# Substitutions at the interface of a phosphoesterase minibinder

## The starting design and its pose

The starting design was a 92-residue minibinder modelled against a phosphoesterase.

Target sequence: MKWVIVSDNHRKRDILTDIVSVHDDADIFIHLGDSEFDYSDPELKPYIRVAGNCDYGHQFKSSTRIQMQHINAFVTHGHLYNVGRSRMKLAEVAAEANCNLAFYGHTHVKHIETVQGVVCINPGSIAQSRSEDTETYAVFTVEEENQMITYYNQNHEIVDKEIILL

Starting design: SMTPEQQGAKRFIEDAVARAGGDDAAVDRAAEEAVRQGSIDSLLYALLWLERRANDPDVLRRLRRFAKNATYYAQVRDVTEFVFPTEAALRQ

Co-folded model of the target and the binder:
Amino acid sequence: MKWVIVSDNHRKRDILTDIVSVHDDADIFIHLGDSEFDYSDPELKPYIRVAGNCDYGHQFKSSTRIQMQHINAFVTHGHLYNVGRSRMKLAEVAAEANCNLAFYGHTHVKHIETVQGVVCINPGSIAQSRSEDTETYAVFTVEEENQMITYYNQNHEIVDKEIILL
Amino acid sequence: SMTPEQQGAKRFIEDAVARAGGDDAAVDRAAEEAVRQGSIDSLLYALLWLERRANDPDVLRRLRRFAKNATYYAQVRDVTEFVFPTEAALRQ
């Protein structure tokens, strides 16, 4: 199982398409919002997407739930759940949706935090990091019982890895 | 084994991919039609089942394109849940 998670590209062109080409063996591509593209934009088409605070149009949904094998992921931008202050509300909503994993963006800071039994994962911003970390996206892999987040930079080089306990 | 709905999705996808050849627009139209007529869960099952068994790189590319368009059109139709088949289900 391989999922690619990208967020907060803020009008940056080509990077979403490049990521799909580099990771063409991925099962799922997910965009967490703030592309600032129209819903029908060809660069978004490969991605299951949600609305960020900078996305307009009723076709964008505020959240989605993805289930594959034992993974139950809540997918949202996070701006509706105060994720700049805390992941508590995000974790609560994810748990109510029977999710053990939540992907969020909005803060532009790559981060992993377990809150009330929910693993909350931010891939960072691929365009505008707001931390000492470079711009990133994340790849979530499950091989047998090993779940891992691998962070890549804009040049598709690994910059960090983290084991995920679910 | 496959449900009747899953078998119907599988046959529809096989026929669409075979007829399209190199015509990507035909793949995209077939994916939209499939989502209009059936459940996204049955389509995802059939697509993954076929992808695991595809030997031809061009067939695999068209199946993957079909899958991306199916999830796109499902979201257009307000689908907010995507349930993928288990490994056990795909071994049938």
């Amino acid at each position: 199982m391989k999922w690619v998670i990208v967020s907060d590209n803020h009008r940056k062109r080509d990077i979403l398409t490049d990521i799909v080409s580099v990771h063409d063996d991925a099962d799922i591509f997910i965009h967490l919002g703030d592309s600032e593209f129209d819903y029908s934009d060809p660069e978004l088409k490969p991605y299951i997407r949600v609305a960020g605070n900078c996305d307009y149009g009723h076709q964008f949904k505020s959240s989605t739930r993805i289930q594959m094998q034992h993974i139950n992921a809540f997918v949202t931008h996070g701006h509706l759940y105060n994720v700049g202050r805390s992941r508590m509300k995000l974790a609560e909503v994810a748990a109510e949706a029977n999710c053990n994993l939540a992907f969020y963006g909005h803060t532009h800071v790559k981060h992993i935090e377990t809150v009330q039994g929910v693993v909350c994962i931010n891939p960072g911003s691929i365009a505008q990091s707001r931390s000492e970390d470079t711009e990133t996206y994340a790849v979530f892999t499950v091989e047998e019982e090993n779940q891992m987040i691998t962070y890549y930079n804009q040049n598709h080089e690994i910059v960090d890895k983290e084991i995920i306990l679910l | 084994s496959m449900t009747p709905e899953q078998q119907g999705a599988k046959r529809f996808i096989e026929d669409a991919v075979a007829r399209a050849g190199g015509d990507d627009a035909a793949v995209d139209r077939a994916a939209e039609e499939a989502v209009r007529q059936g459940s996204i869960d049955s389509l995802l099952y059939a697509l993954l089942w076929l992808e695991r068994r595809a030997n031809d790189p061009d067939v695999l590319r068209r199946l993957r394109r079909f899958a991306k368009n199916a999830t796109y059109y499902a979201q257009v139709r307000d689908v907010t849940e995507f349930v993928f088949p288990t490994e056990a289900a795909l071994r049938q």

All structures and binding effects described here were computed, not measured.

The binder met the target mainly through helix 4 and a short strand. On the helix, Lys68 lay against target Phe29 and Pro46, Tyr72 against target Tyr39, Lys45 and Arg49, and Gln75 against target Ile48. The binder backbone from Thr80 to Phe84 paired with a target strand at Arg65 and Gln67, setting binder Phe82 and Phe84 on a hydrophobic surface. Each trial was built from and compared with the best design so far, termed the baseline.

## Helix 4 and the paired strand

In trial 1, Val76Lys, Asp78Gly and Phe84Leu greatly lowered predicted affinity. Val76 had touched target Tyr39, Asp78 had formed a salt bridge with target Lys61, and Phe84 had covered target Ile28, Ile66 and Met68. The variant could not be placed reliably, so its contacts were unknown, and the starting design remained the baseline.

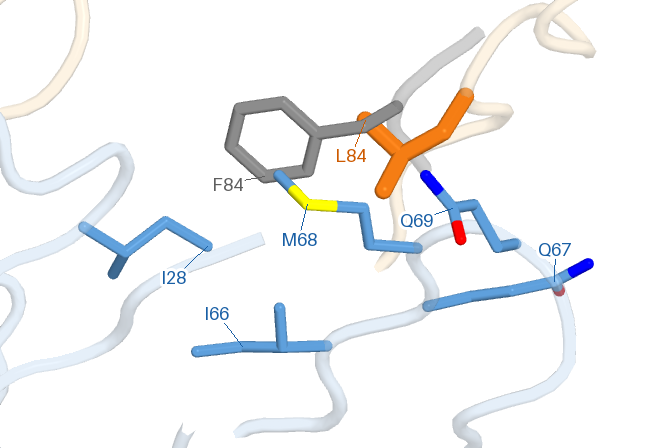
Phe84Leu overlaid on the baseline pose, with the old side chain in gray, the new one in orange, and target residues including Ile28, Ile66 and Met68 in blue. Only one of the repeated predictions is pictured each time, with dashes for its possible hydrogen bonds; the discussion ignores those that don't recur across predictions.

The Glu81Ile variant of trial 2 was predicted to be a much weaker binder. Glu81 had rested against target Arg65 and formed a salt bridge with it. Isoleucine generally suits a strand but carries no charge, so loss of the ion pair was a plausible cause.

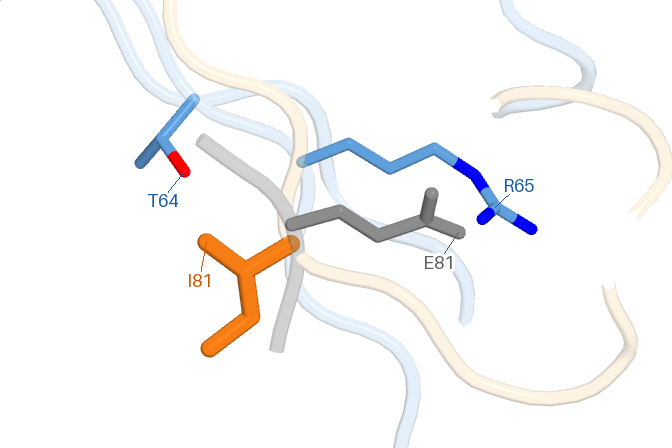
Glu81Ile beside target Thr64 and Arg65.

In trial 3, Lys68Ile, Val76Lys and Phe84Leu seemed to hurt predicted binding severely. The original residues had packed against target Phe29 and Pro46, Tyr39, and the Ile28 patch, respectively. Val76Lys and Phe84Leu were shared with trial 1, but neither result isolated a cause.

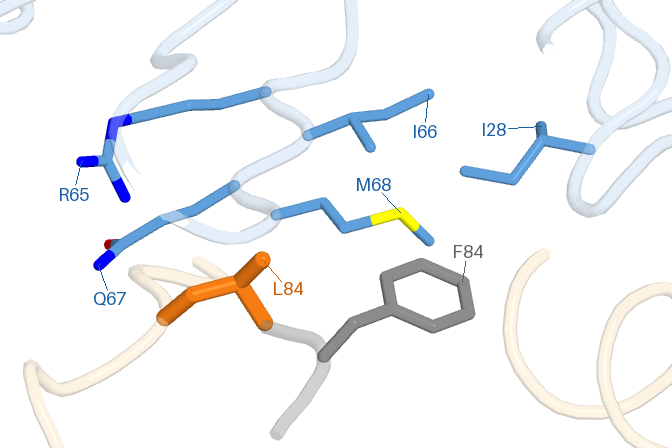
Phe84Leu overlaid on the baseline pose near target Ile28, Ile66 and Met68.

Gln75Tyr, Phe82Val and Glu87Leu sharply reduced computed affinity in trial 4. Gln75 had hydrogen bonded to target Arg49, including its backbone, Phe82 had contacted target Ile48, and Glu87 had hydrogen bonded to target Gln69. Disrupted polar contacts, reduced hydrophobic bulk at position 82, or both could have been responsible.

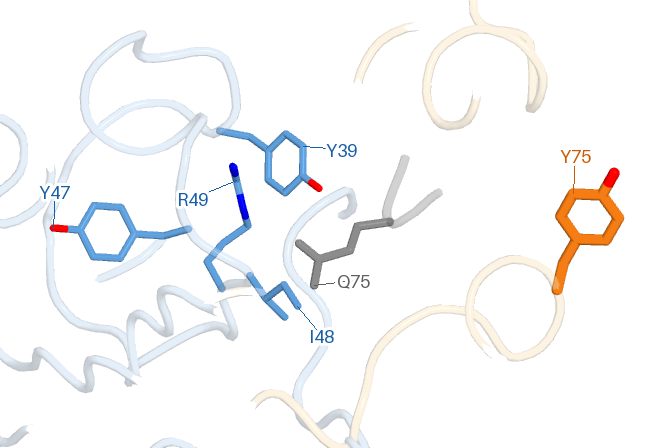
Gln75Tyr overlaid on the baseline pose among target Tyr39, Tyr47, Ile48 and Arg49.

Trial 5 produced the Tyr72Gln variant, which was expected to bind far more weakly than the baseline. The tyrosine had packed against target Tyr39, Lys45 and Arg49. An aromatic ring offers a broad face to other rings and to the aliphatic stems of basic residues, and flexible glutamine probably could not replace it.

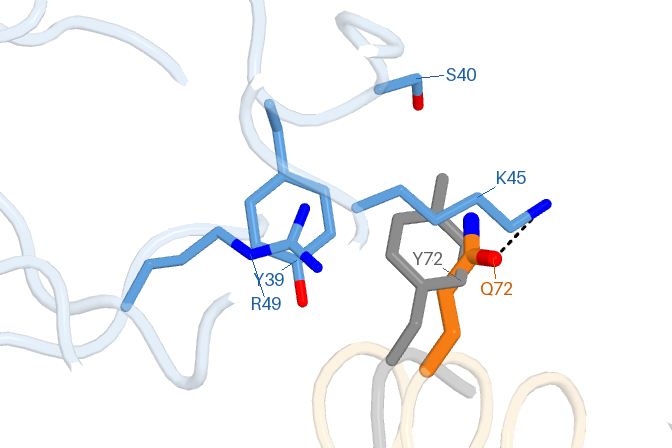
Tyr72Gln with target Tyr39, Ser40, Lys45 and Arg49.

The binder substitutions Arg65Leu, Asn69Asp and Phe84Leu appeared very harmful to modelled binding in trial 6. Binder Arg65 had made no persistent target contact, whereas Asn69 had hydrogen bonded to target Lys45 and Phe84 had occupied the hydrophobic patch. Leucine at position 84 again accompanied a large loss, although its share could not be separated.

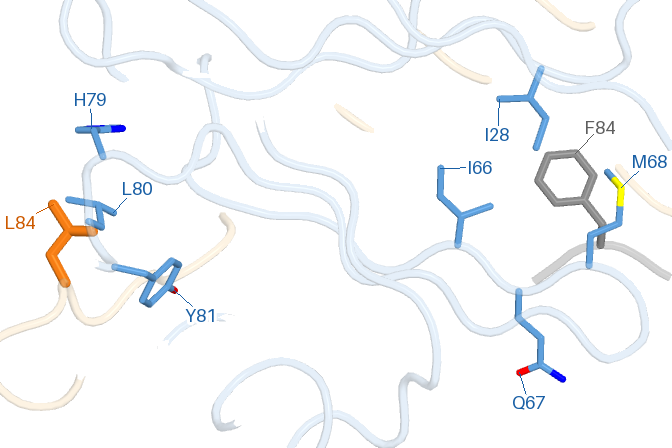
Phe84Leu overlaid on the baseline pose, with target residues including Ile28, Ile66, Gln67 and Met68.

In trial 7, Phe82Leu alone greatly lowered predicted affinity. Phe82 had lain against target Ile48 while its backbone paired with target Arg65 and Gln67. Hydrophobicity was apparently insufficient here, and the smaller, nonplanar leucine may have supported the paired strand less well.

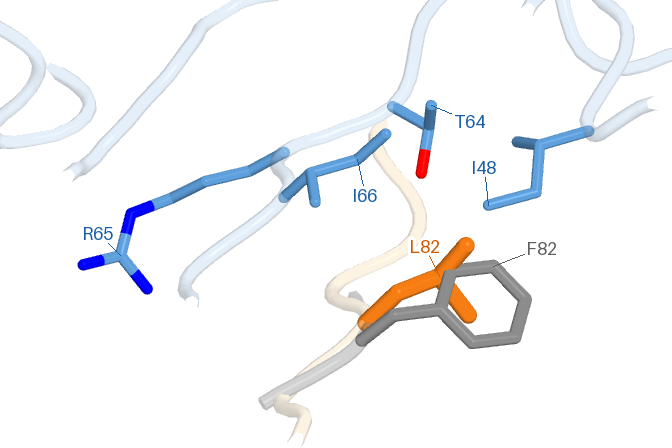
Phe82Leu with target Ile48, Thr64, Arg65 and Ile66.

The Lys68Asp variant of trial 8 was computed to be a far weaker binder. Lys68 had packed against target Phe29 and Pro46, presumably through its methylene chain. Aspartate would offer little nonpolar surface and hold a charge close to these residues, which may explain the loss.

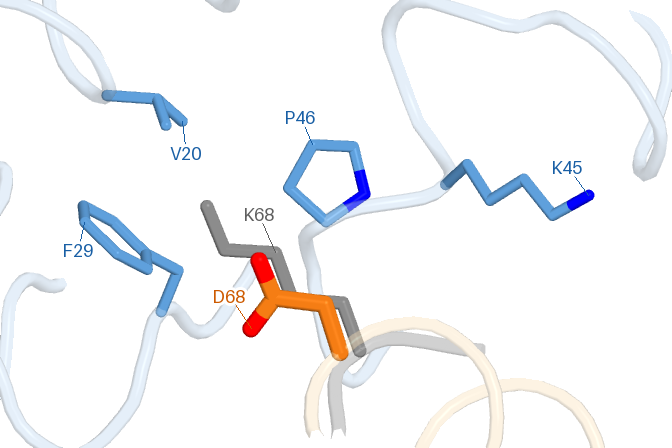
Lys68Asp overlaid on the baseline pose near target Val20, Phe29, Lys45 and Pro46.

In trial 9, Arg64Asn, Tyr73Trp and Glu81Trp seemed to hurt predicted binding badly. Arg64 had only grazed target Asp24 and Asp25, as had Tyr73 with target Lys45. Removal of the Glu81 salt bridge to target Arg65 would be an explanation consistent with trial 2, but the other substitutions could also have contributed.

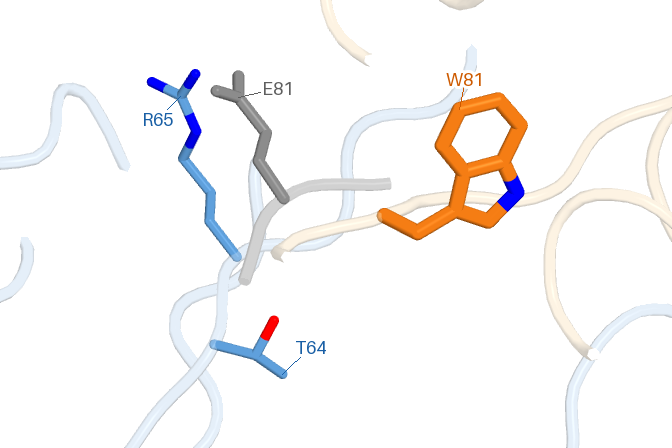
Glu81Trp beside target Thr64 and Arg65.

## The connecting loop and its neighbours

Asn69Glu, Gln75Tyr and Thr80Gln lowered computed affinity steeply in trial 10. Asn69 and Gln75 had hydrogen bonded to target Lys45 and Arg49, respectively. Thr80 had touched target Lys61 and bonded through its backbone to target Thr64 and Arg65. All three replacements were larger and may have fitted poorly, but no dependable pose was available to show this.

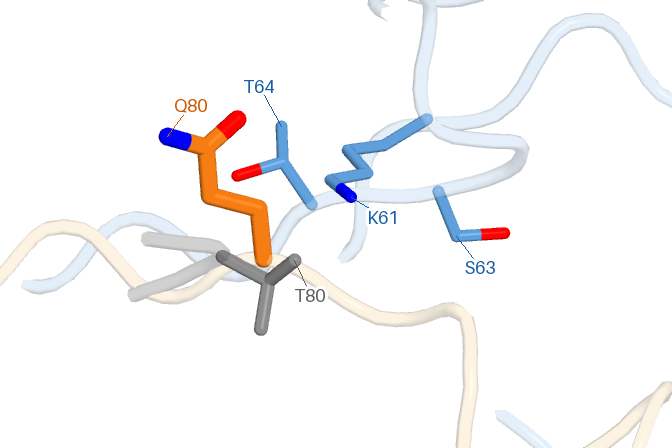
Thr80Gln with target Lys61, Ser63 and Thr64.

Trial 11 combined Asn69Phe, Thr71Ser and Asp78Glu, giving a much weaker predicted binder. Phenylalanine could not reproduce the Asn69 hydrogen bond to target Lys45, and serine lacked a methyl group with which Thr71 may have met target Ile48. Glutamate retained the charge that had paired with target Lys61, although on a longer chain. The individual effects were unresolved.

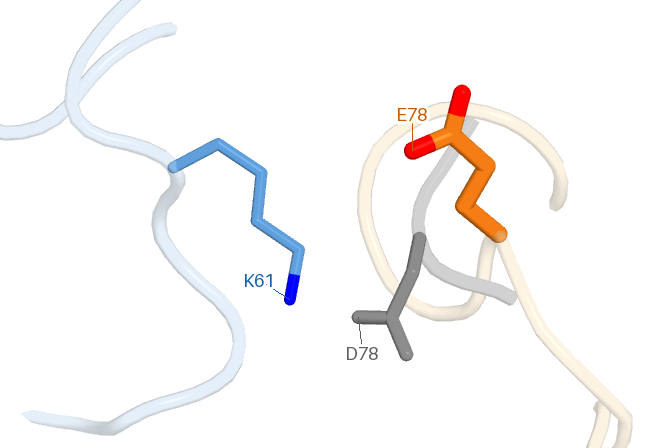
Asp78Glu overlaid on the baseline pose beside target Lys61.

In trial 12, Glu81Asp seemed to hurt modelled binding, though less severely than the preceding substitutions. Aspartate kept the negative charge that had engaged target Arg65 but was one methylene shorter, and the variant's placement was uncertain. Together with Glu81Ile, this suggested that both charge and reach mattered.

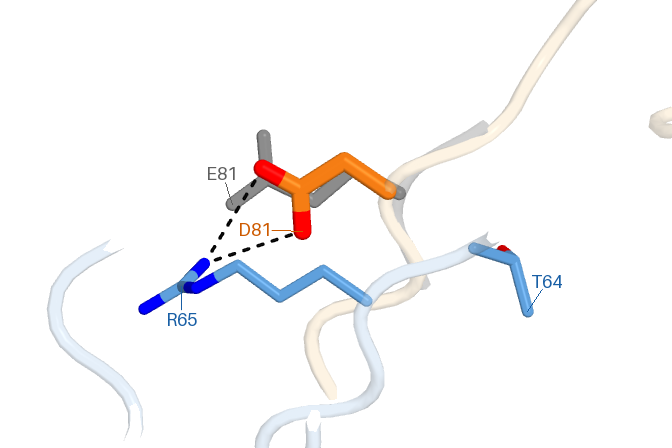
Glu81Asp beside target Thr64 and Arg65.

Val76Ile, Thr80Tyr and Glu81Tyr greatly reduced expected affinity in trial 13. They enlarged the residue facing target Tyr39, put a ring where threonine had met target Lys61, and removed the acid paired with target Arg65. Crowding or lost charge could each have contributed. The starting design was still the baseline.

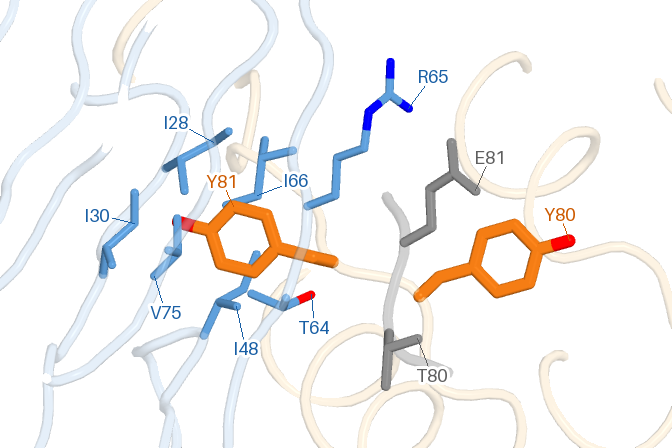
Thr80Tyr and Glu81Tyr overlaid on the baseline pose, with target residues including Ile48, Thr64, Arg65 and Ile66.

## The hydrophobic surface and its rim

The Lys68Ile, Phe82Trp and Phe84Ile variant of trial 14 was predicted to be a far stronger binder, and it became the baseline. Ile68 packed against target Lys45 and Pro46, where lysine had met Phe29 and Pro46. Trp82 retained the contact with target Ile48 and added packing against Ile66 and a hydrogen bond to Thr64, in keeping with the larger surface and NH donor of an indole. Ile84 kept target Ile28, Ile66 and Met68 and also reached Met1. The backbone pairing was preserved.

Elsewhere, binder Leu48 gained packing against target Asp27, binder Arg52 formed a salt bridge with the same residue, and binder Arg64 hydrogen bonded to the backbone of target Asp24. Binder Tyr72 lost its contact with target Arg49. The gain could not be assigned to any one substitution, and all three were carried forward.

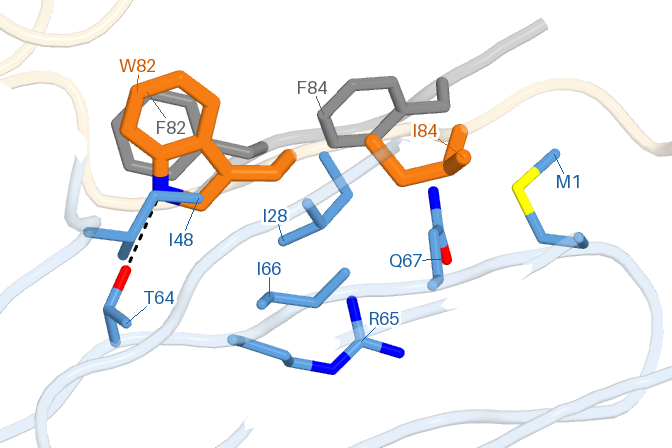
Phe84Ile and Phe82Trp with target residues including Met1, Ile28, Ile48, Thr64 and Ile66.

In trial 15, Asn69Ser, Tyr73Phe and Glu87Ile appeared to hurt predicted binding severely relative to the new baseline. Asn69 had hydrogen bonded to target Lys45, which Tyr73 touched only lightly. Glu87 had bonded to the backbone of target Met1 while lying near the like charge of target Asp27. Any relief of that repulsion may have been outweighed by lost hydrogen bonding.

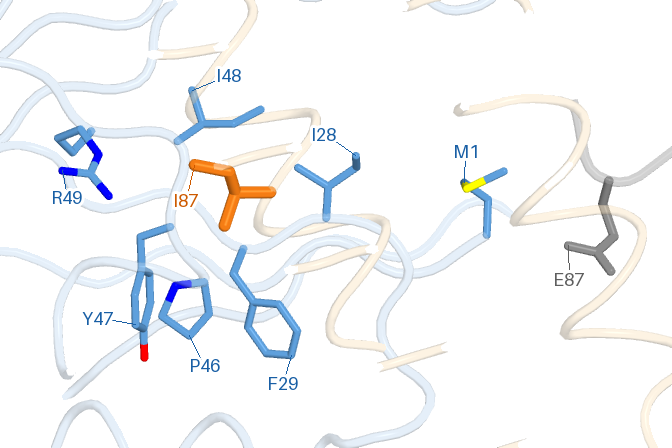
Glu87Ile overlaid on the baseline pose, with target residues including Met1, Ile28 and Phe29.

Tyr73Arg, Gln75Ala and Thr86Phe lowered computed affinity by a wide margin in trial 16. In the baseline, Gln75 had packed against target Ile48 and hydrogen bonded to the target's Tyr47 and Arg49 backbone and Arg49 side chain. An alanine side chain could form none of these bonds. However, the new positive charge near target Lys45 and the ring replacing Thr86 beside target Gln69 were also possible causes.

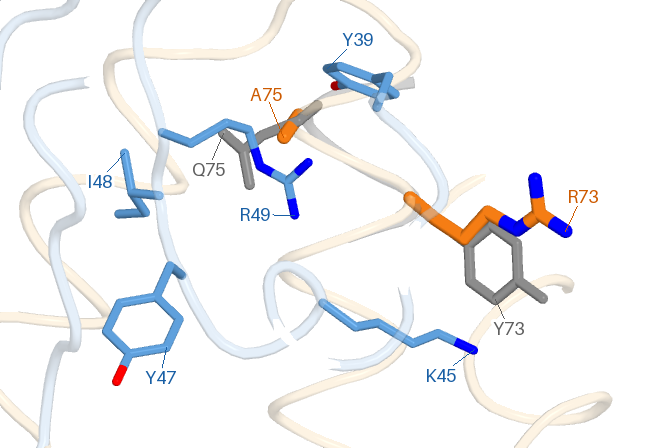
Gln75Ala and Tyr73Arg overlaid on the baseline pose with target Tyr39, Lys45, Tyr47, Ile48 and Arg49.

The Ile84Leu variant of trial 17 was modelled as a much weaker binder. Ile84 had contacted target Met1, Ile28, Ile66 and Met68 while pairing with the target Gln67 backbone. Because the two residues are isomers, the result pointed to shape or backbone preference. Both isoleucine and the original phenylalanine tend to favor strands more than leucine does, and every variant with Leu84 fared poorly.

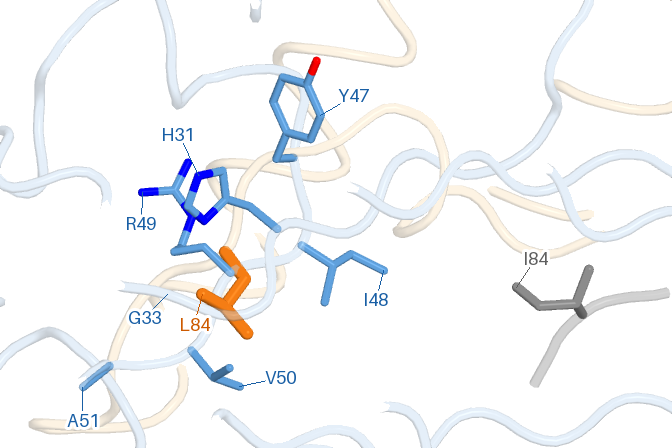
Ile84Leu overlaid on the baseline pose, with target residues including Tyr47, Ile48, Arg49 and Val50.

In trial 18, Ala67Lys seemed to help predicted binding and was retained. Ala67, on helix 4, had made no lasting target contact, whereas lysine hydrogen bonded to the backbone of target Ala26 and Asp27. Its length probably let the amino group reach this loop, whose acidic character would also suit a positive charge. In addition, binder Ile84 exchanged target Met1 for Trp3, and binder Glu87 gained packing against target Met1.

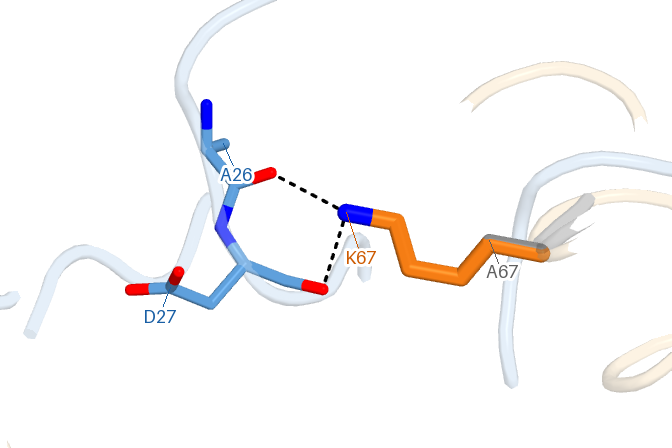
Ala67Lys beside target Ala26 and Asp27.

## The complete interface

The best design overall was that of trial 18, which carried Ala67Lys, Lys68Ile, Phe82Trp and Phe84Ile. It was predicted to bind far better than the starting design, and its interface was modelled with confidence.

Final design: SMTPEQQGAKRFIEDAVARAGGDDAAVDRAAEEAVRQGSIDSLLYALLWLERRANDPDVLRRLRRFKINATYYAQVRDVTEWVIPTEAALRQ

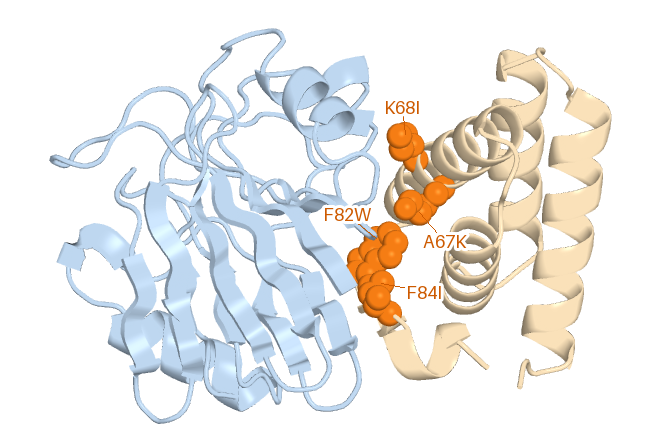
The final complex, with the target in pale blue, the binder in pale orange, and side chains that differ from the starting design as orange spheres.

The predictions favored a binder strand paired with the target backbone at Arg65 and Gln67, bearing well-fitted hydrophobic side chains. The best combination placed tryptophan at binder position 82 against target Ile48 and Ile66, isoleucine at 84 against target Trp3, Ile28 and Met68, and, on the helix, isoleucine at 68 against target Lys45 and Pro46. Single substitutions supported tyrosine at 72 beside target Tyr39, glutamate at 81 opposite target Arg65, and lysine at 67, which joined binder Arg52 and Arg64 along the acidic target loop from Asp24 to Asp27. The polar contacts of binder Asn69, Gln75, Asp78 and Thr80 also appeared worth keeping, although these positions were changed only in combinations.

The predictions disfavored leucine at 82 or 84, aspartate at 68, glutamine in place of the ring at 72, and shortening or removal of the acidic side chain at 81. Even conservative substitutions carried a predicted cost on the strand, which suggested that this target selects for side-chain shape and reach as well as chemical class.